# Shaping a nanobody against NrdH-redoxin

The target is NrdH-redoxin from Devosia: MQTSSSPSIELYTTPTCPDCRQLKTWFDQFGIPYEEHDLAQPGVAEEAKARTGVRVAPITVVGTKVYYGTHDTQRVQLRQDWPALFGAGR

The starting nanobody, numbered sequentially along its chain, is: EVQLVESGGGLVQAGGSLRLSCAASGSISSIYVMGWYRQAPGKQRVVVASINTRGYTFYSNSVKGRFTISRDNAKNTVYLQMNSLKPEDTAVYYCWLLDPYLNEYWGQGTQVTVSS

This is the structural model for those sequences.
Amino acid sequence: MQTSSSPSIELYTTPTCPDCRQLKTWFDQFGIPYEEHDLAQPGVAEEAKARTGVRVAPITVVGTKVYYGTHDTQRVQLRQDWPALFGAGR
Amino acid sequence: EVQLVESGGGLVQAGGSLRLSCAASGSISSIYVMGWYRQAPGKQRVVVASINTRGYTFYSNSVKGRFTISRDNAKNTVYLQMNSLKPEDTAVYYCWLLDPYLNEYWGQGTQVTVSS
Repeated sequence: MQTSSSPSIELYTTPTCPDCRQLKTWFDQFGIPYEEHDLAQPGVAEEAKARTGVRVAPITVVGTKVYYGTHDTQRVQLRQDWPALFGAGR
Repeated sequence: EVQLVESGGGLVQAGGSLRLSCAASGSISSIYVMGWYRQAPGKQRVVVASINTRGYTFYSNSVKGRFTISRDNAKNTVYLQMNSLKPEDTAVYYCWLLDPYLNEYWGQGTQVTVSS
């Protein structure tokens, strides 16, 4: 299957979020750049809500897919949906 | 077929600098991510830095603040400026490319040796 765009990876977090810290530590092992949005900054929570329908950090967006919940839940979903990015063995 | 050619490795004293280059050639229509991994003797290959076509970067914690990745989109080339080198940076450095279809390509590696 061909797509014309590479999936962007974006993470909505807050500075004091333990699940956000654990999720970012997990992301760092794969070496895929991601953009991080700080929900504590003006306008960012409104953007996240409008874009994803979700207000509770962490929120991960890969291409058009939205992932939320605990870091454990998101890691399972991300591995299932994007094995080439987050699969075992690089 | 895609080929990745690294250059710029060598021997340098601790505190010194090196600049690695990697040019991608062959049948490439576009690139999603390019970057660098390294493998020290007896260790697993680990990510160092990467950059995507939109300019977002990733750096491992061990190199953040010392290494800078950049790219020249017109030449399909990525650079790694390595400053304040430490003996712990000694490794074979591998260029890595991920295309928009998520196929991976690896270079053959270039040795970087940092002496005390």

All structures and outcomes here come from computation, not from experiment.

## Contacts across the three CDR loops

Would you expect Y32R, F58L and L102P to help this binder engage the target? No, they should hinder engagement severely. In the starting design, Y32 in CDR1 lies against target S6 and P7 and hydrogen-bonds to the P7 backbone. F58 in CDR2 covers target D28, G31 and P33, while L102 in CDR3 meets target A84 and L85. With all three patches altered, the variant finds no reliable placement. The start remains the working design.

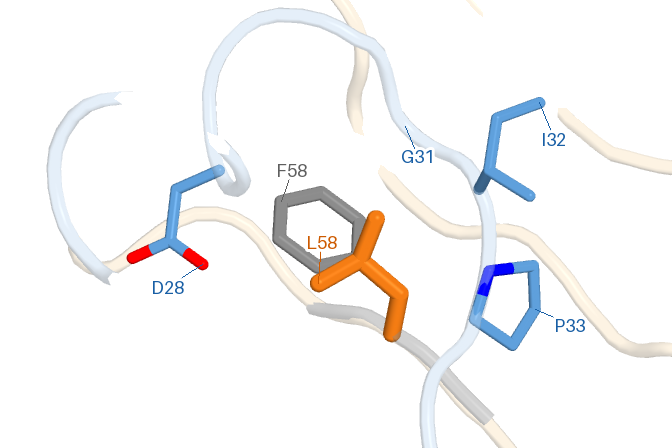
F58L is shown with target D28, G31, I32 and P33, with the old side chain gray, the new one orange and target residues blue. In every panel, a dashed line is a polar contact in that particular model; the text counts only contacts that most of the models share.

Is the variant with S50G and L98K predicted to be the better binder? No, it is predicted to be far worse and is dropped. Binder S50 hydrogen-bonds to the backbone of target G31 and touches P33, while binder L98 grazes target I32 and L85. Glycine removes the hydroxyl, and lysine brings charge near nonpolar side chains, so either could be responsible.

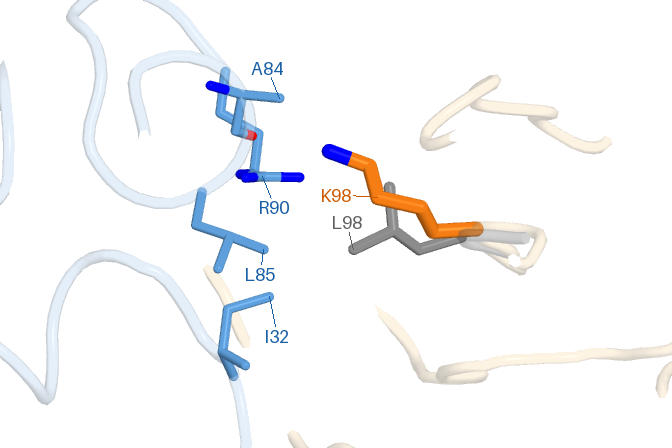
L98K is shown with target I32, A84, L85 and R90.

## The target's P33 to E35 stretch and N-terminal segment

How do Y56M and Y101S change binding? They boost predicted binding, and both enter the working design. Y56 in CDR2 rests against target E35 and hydrogen-bonds to it. Methionine gives up that bond and lies along target Y34 and E35, which suggests the bond is dispensable. In CDR3, Y101 only brushes target Q2, and serine makes no lasting contact. The contacts do not reveal which replacement brings the gain.

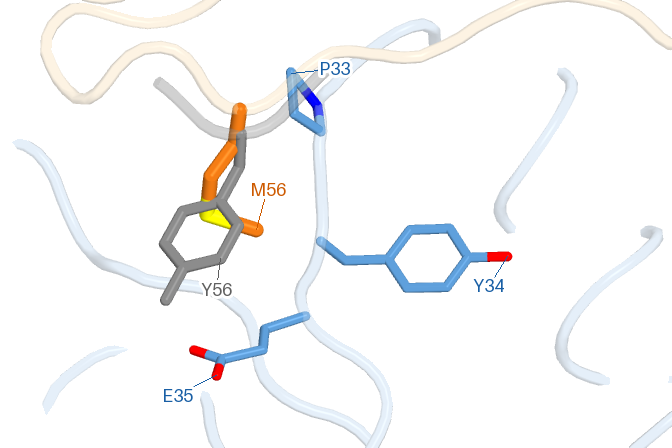
Y56M is shown with target P33, Y34 and E35.

Would V33L, N52V and P100I make the binder better? Probably yes: it is predicted to improve, and all three are kept. Binder position 33 shifts its contact from target P33 to I32. V52 sits against target P33, which asparagine scarcely reaches in the working design. I100 settles on target S6, where proline only skims S4 to S6. Closer nonpolar packing is a plausible reason, though the credit cannot be divided.

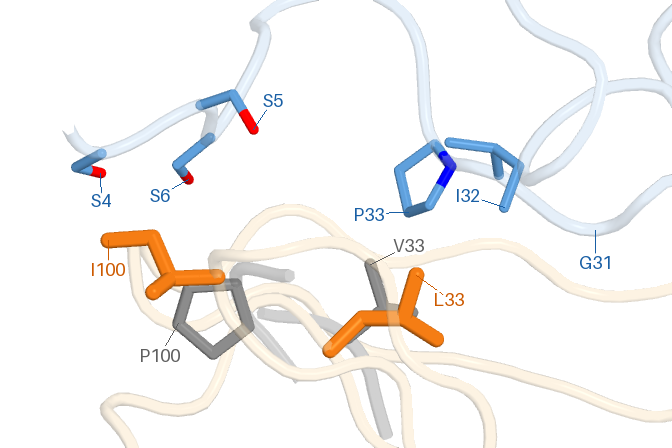
P100I and V33L are shown with target S4 to S6 and G31 to P33.

Do M56I and I100S raise binding? In the prediction they do, and both join the working design. Isoleucine keeps methionine's contacts with target P33 and E35 but lets go of Y34. Binder position 100 trades packing against target S6 for a hydrogen bond from its own backbone to target S5. Binder S50 also regains contact with target P33, so the gain may reflect a small resettling of the loops.

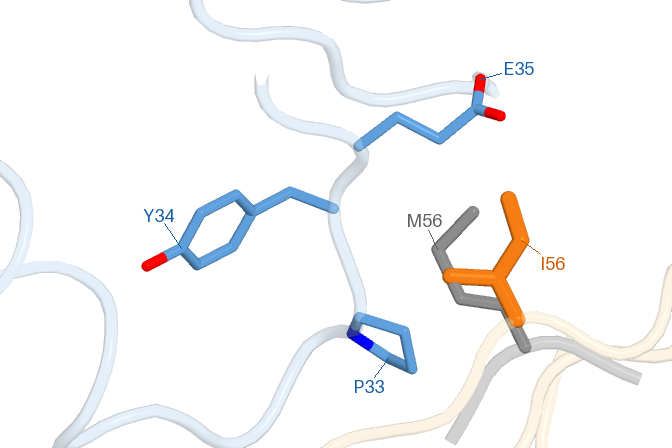
M56I is shown with target P33, Y34 and E35.

## Around target R90 and P33

Would you expect T57I and E104S to help engagement? No, they should hinder it greatly, and neither is kept. T57 in CDR2 hardly reaches target P33, whereas E104 in CDR3 lies against target R90 and forms a salt bridge with it. Serine is short and uncharged, making the lost bridge the likelier cause, although T57I may contribute.

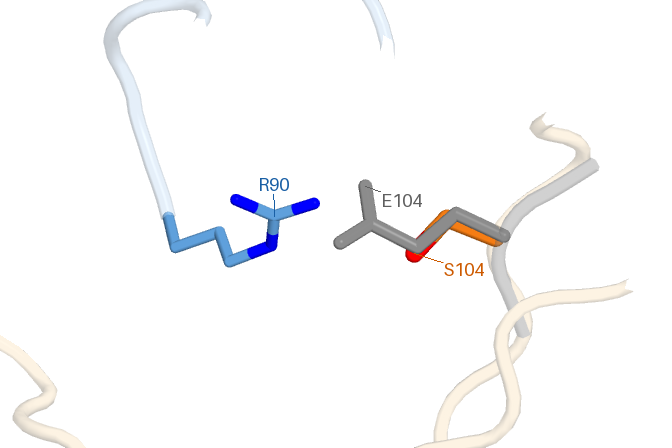
E104S is shown with target R90.

Is the variant with L98T and S101Q predicted to bind better? No, it comes out much worse and is set aside. Binder L98 makes only glancing contact with target I32, L85 and R90, and binder S101 has no stable partner. These contacts explain little of so large a loss. Leucine may help to hold CDR3 in shape.

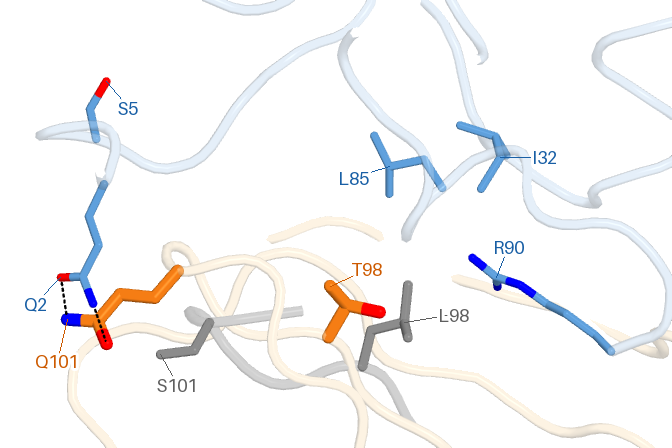
L98T and S101Q are shown with target Q2, S5, I32, L85 and R90.

What do V52Y and S100R do to binding? They sharply erode predicted binding, so the working design stands. Binder V52 fits against target P33, and the backbone of binder S100 bonds to target S5. Both new side chains are much larger and may crowd these sites, but the variant's placement is too uncertain to confirm a clash.

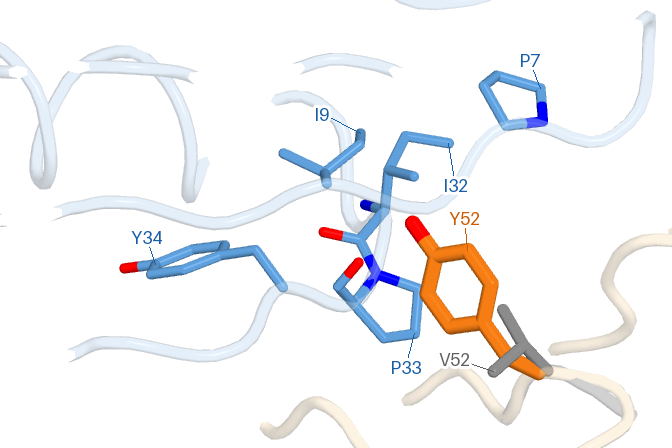
V52Y is shown with target P7, I9 and I32 to Y34.

Would W96Y, S101L and E104Q make the binder better? Probably not; it looks far worse, and all three are discarded. Binder W96 spans target G31, I32 and R90, binder E104 pairs with that arginine, and binder S101 holds no steady contact. A smaller ring and a neutral amide could loosen the hold on target R90 in two ways at once.

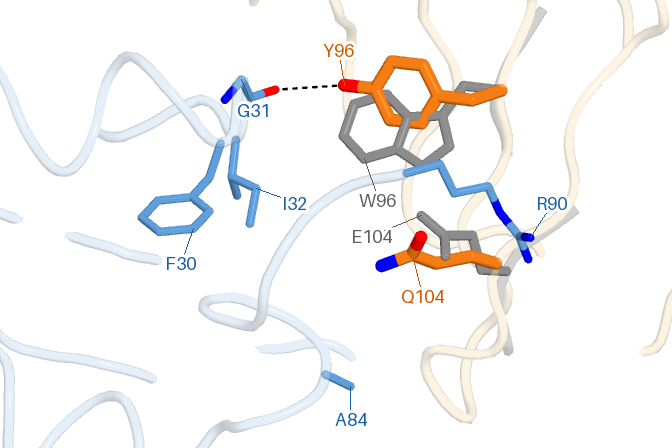
W96Y and E104Q are shown with target F30 to I32, A84 and R90.

## The target loops at G31 and P7

Do S50V and F58Q raise binding? They do not; predicted binding falls steeply, and the pair is dropped. Both CDR2 positions face target G31 and P33, and F58 also reaches target D28. Valine cannot supply serine's side-chain hydrogen bond to the target backbone. Glutamine lacks the flat ring that probably suits the exposed surface of a glycine and a proline.

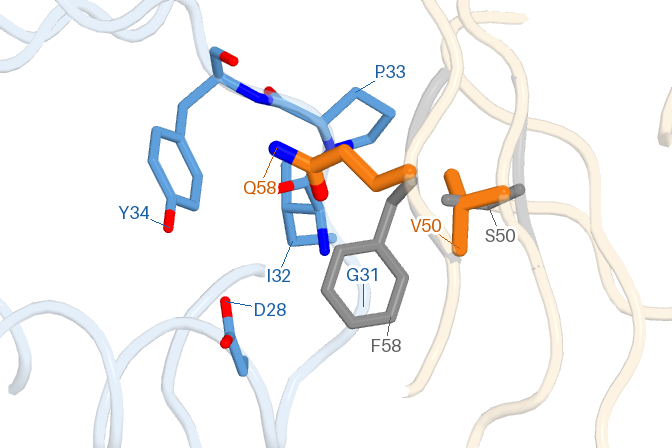
F58Q and S50V are shown with target D28 and G31 to Y34.

Would you expect Y32R, T57S and S100T to aid engagement? No, they should weaken it greatly, and none carries forward. In the working design, Y32 touches target S6, P7 and I32 and bonds to the P7 backbone. A flexible, charged arginine may fill that niche poorly. The other replacements, near target P33 and S5, are chemically milder but cannot be cleared of blame.

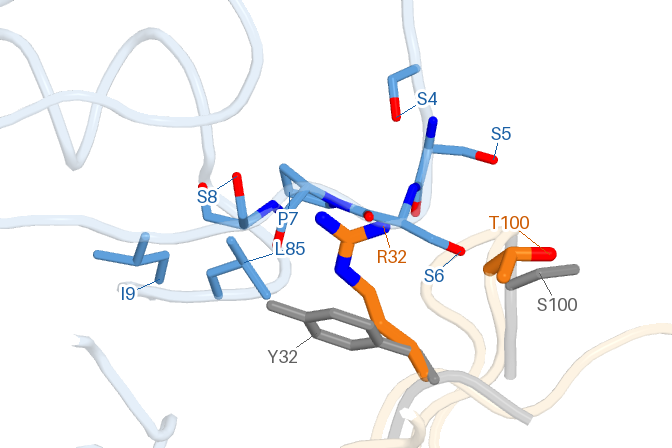
Y32R and S100T are shown with target S4 to I9 and L85.

Is the variant with T57N and F58S predicted to be the stronger binder? No, it is predicted to be much weaker and is not adopted. Binder T57 only skims target P33, so suspicion falls mainly on F58S. Serine is probably too small to replace the ring's coverage of target D28, G31 and P33.

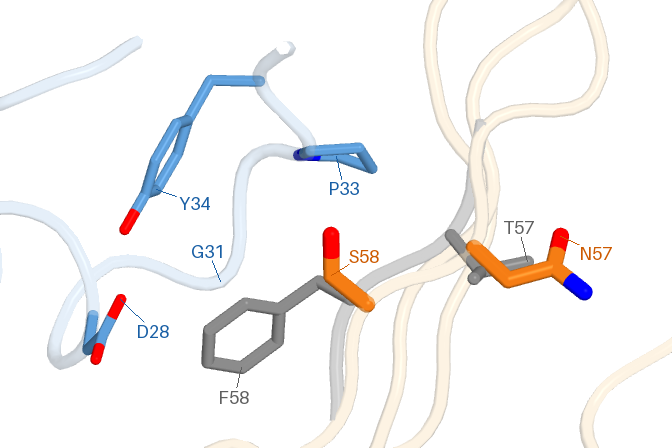
F58S and T57N are shown with target D28, G31, P33 and Y34.

How do S50R and L98W alter binding? They erode it heavily in the prediction, leaving the working design unchanged. Binder S50 sits close enough to bond to the backbone of target G31, which probably leaves little room for arginine. Tryptophan adds bulk where L98 lightly meets target I32, L85 and R90, and a light contact need not mean spare space.

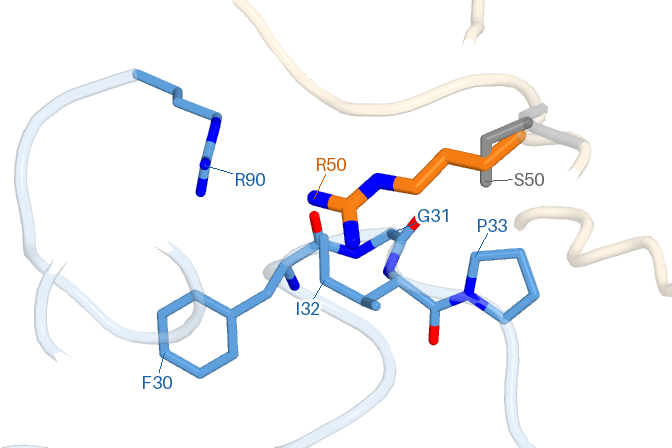
S50R is shown with target F30 to P33 and R90.

Would Y32W, I51F and F58Q improve the binder? Probably not; it looks much worse, and the set is rejected. Tryptophan stays aromatic but cannot present tyrosine's hydroxyl near target P7. Binder I51 has only a faint contact with target P33, so enlarging it may mostly disturb the nanobody itself. F58Q again removes the ring over target G31 and P33, so this trial cannot show whether tryptophan alone is tolerated.

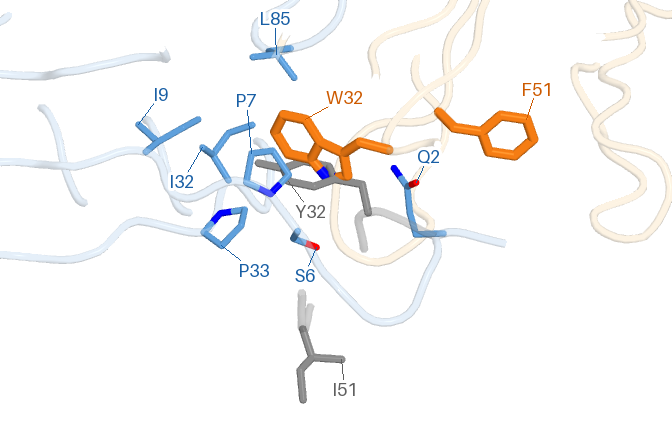
Y32W and I51F are shown with target residues including S6, P7, I32 and P33.

## The rim and center of the interface

Do Y32I, R54N and S100Y raise binding? No, computed binding drops a long way, and none is retained. Isoleucine has neither the ring nor the hydroxyl that Y32 offers target P7. Tyrosine adds bulk where the binder backbone at S100 approaches target S5. Binder R54 merely grazes target S8, making it the least obvious cause.

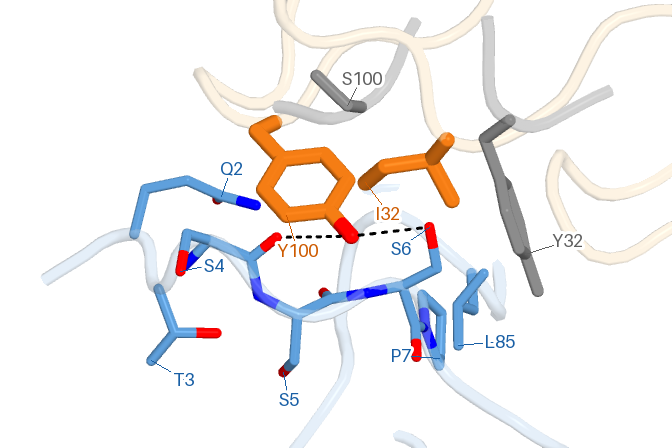
Y32I and S100Y are shown with target Q2 to P7 and L85.

Would you expect L33H, I56Y and L102W to help the binder engage? No, they should hinder it badly, so the working design stays. Binder L33 contacts target I32, binder I56 meets target P33 and E35, and binder L102 rests on target A84 and L85. Rings may fit these aliphatic positions poorly. Because the starting design accommodates Y56, the other two replacements are the stronger suspects.

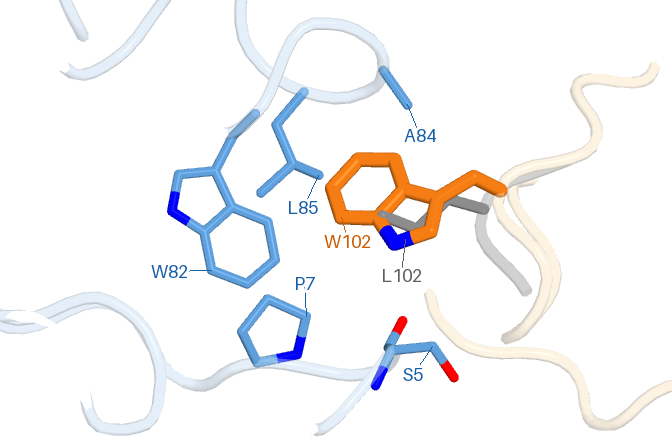
L102W is shown with target S5, P7, W82, A84 and L85.

Is the variant with Y32N, S50E and S101I predicted to be better? No, it is predicted to be far worse and is discarded. Asparagine is probably too short to span target S6, P7 and I32 as Y32 does. Glutamate puts a longer, charged group where S50 bonds to the backbone of target G31. Binder S101 has no regular contact to lose.

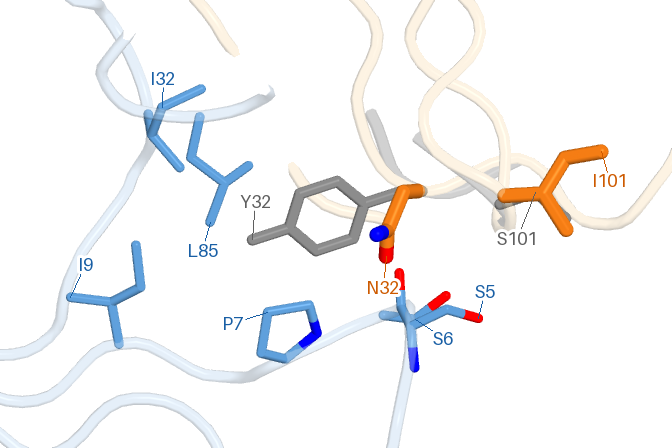
Y32N and S101I are shown with target S5 to P7, I9, I32 and L85.

What happens to binding with I56H, F58K and L98R? It is expected to erode severely, and these replacements are not kept. Three nonpolar binder residues become polar or charged: I56 beside target P33 and E35, F58 over target D28, G31 and P33, and L98 near target I32, L85 and R90. Any attraction to the target's acidic residues apparently fails to compensate, and the new arginine might repel target R90.

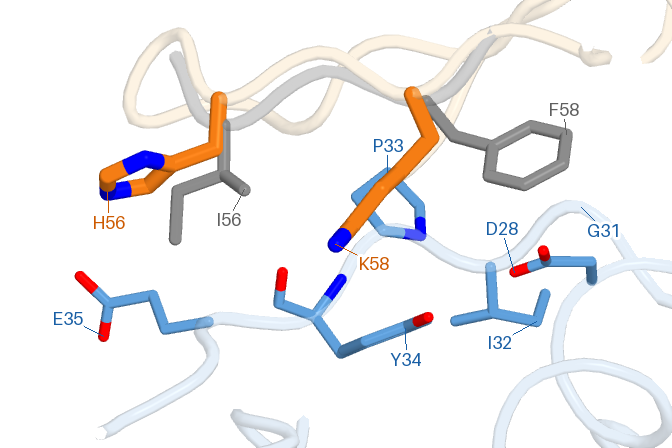
F58K and I56H are shown with target D28 and G31 to E35.

## The whole interface

The best design carries V33L, N52V, Y56I, P100S and Y101S. It is predicted to bind far better than the start, with moderate confidence in its modelled interface.

Its sequence is: EVQLVESGGGLVQAGGSLRLSCAASGSISSIYLMGWYRQAPGKQRVVVASIVTRGITFYSNSVKGRFTISRDNAKNTVYLQMNSLKPEDTAVYYCWLLDSSLNEYWGQGTQVTVSS

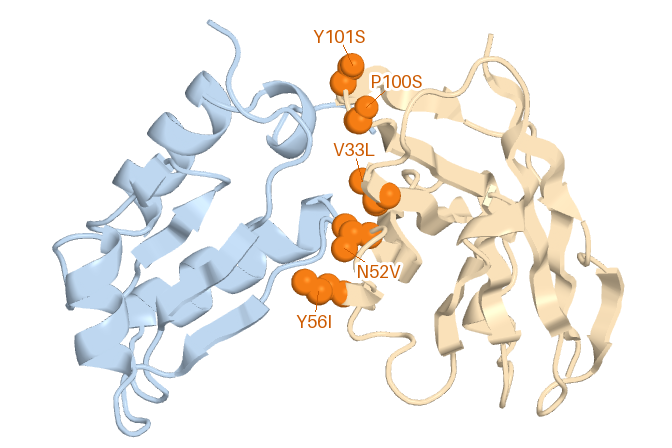
The final complex shows the target in pale blue and the binder in pale orange, with side chains that differ from the start as orange spheres.

The predictions favor a largely nonpolar surface around target G31, I32 and P33. The binder supplies it with aromatic F58 and W96 and aliphatic L33, V52 and I56, while a small S50 bonds to the target backbone. On the flanks, they favor binder Y32 against target P7, a compact S100 near target S5, L102 on target A84 and L85, and an acidic E104 opposite target R90.

The binder's framework also takes part, though no trial tests it. V47 meets target G31, Y37 bonds to the backbone of target F30, and Y37, R45 and W106 all contact target R90.

Every trial combines replacements, so preferences at single positions are inferences. With that limit, the predictions favor keeping binder Y32, S50, F58, L98 and E104, and refining the neighboring packing with modest side chains. They argue against stripping the aromatic contacts, neutralizing the partner of target R90, placing charge against the nonpolar patch, or adding bulky side chains at binder positions 50, 52, 98 and 102.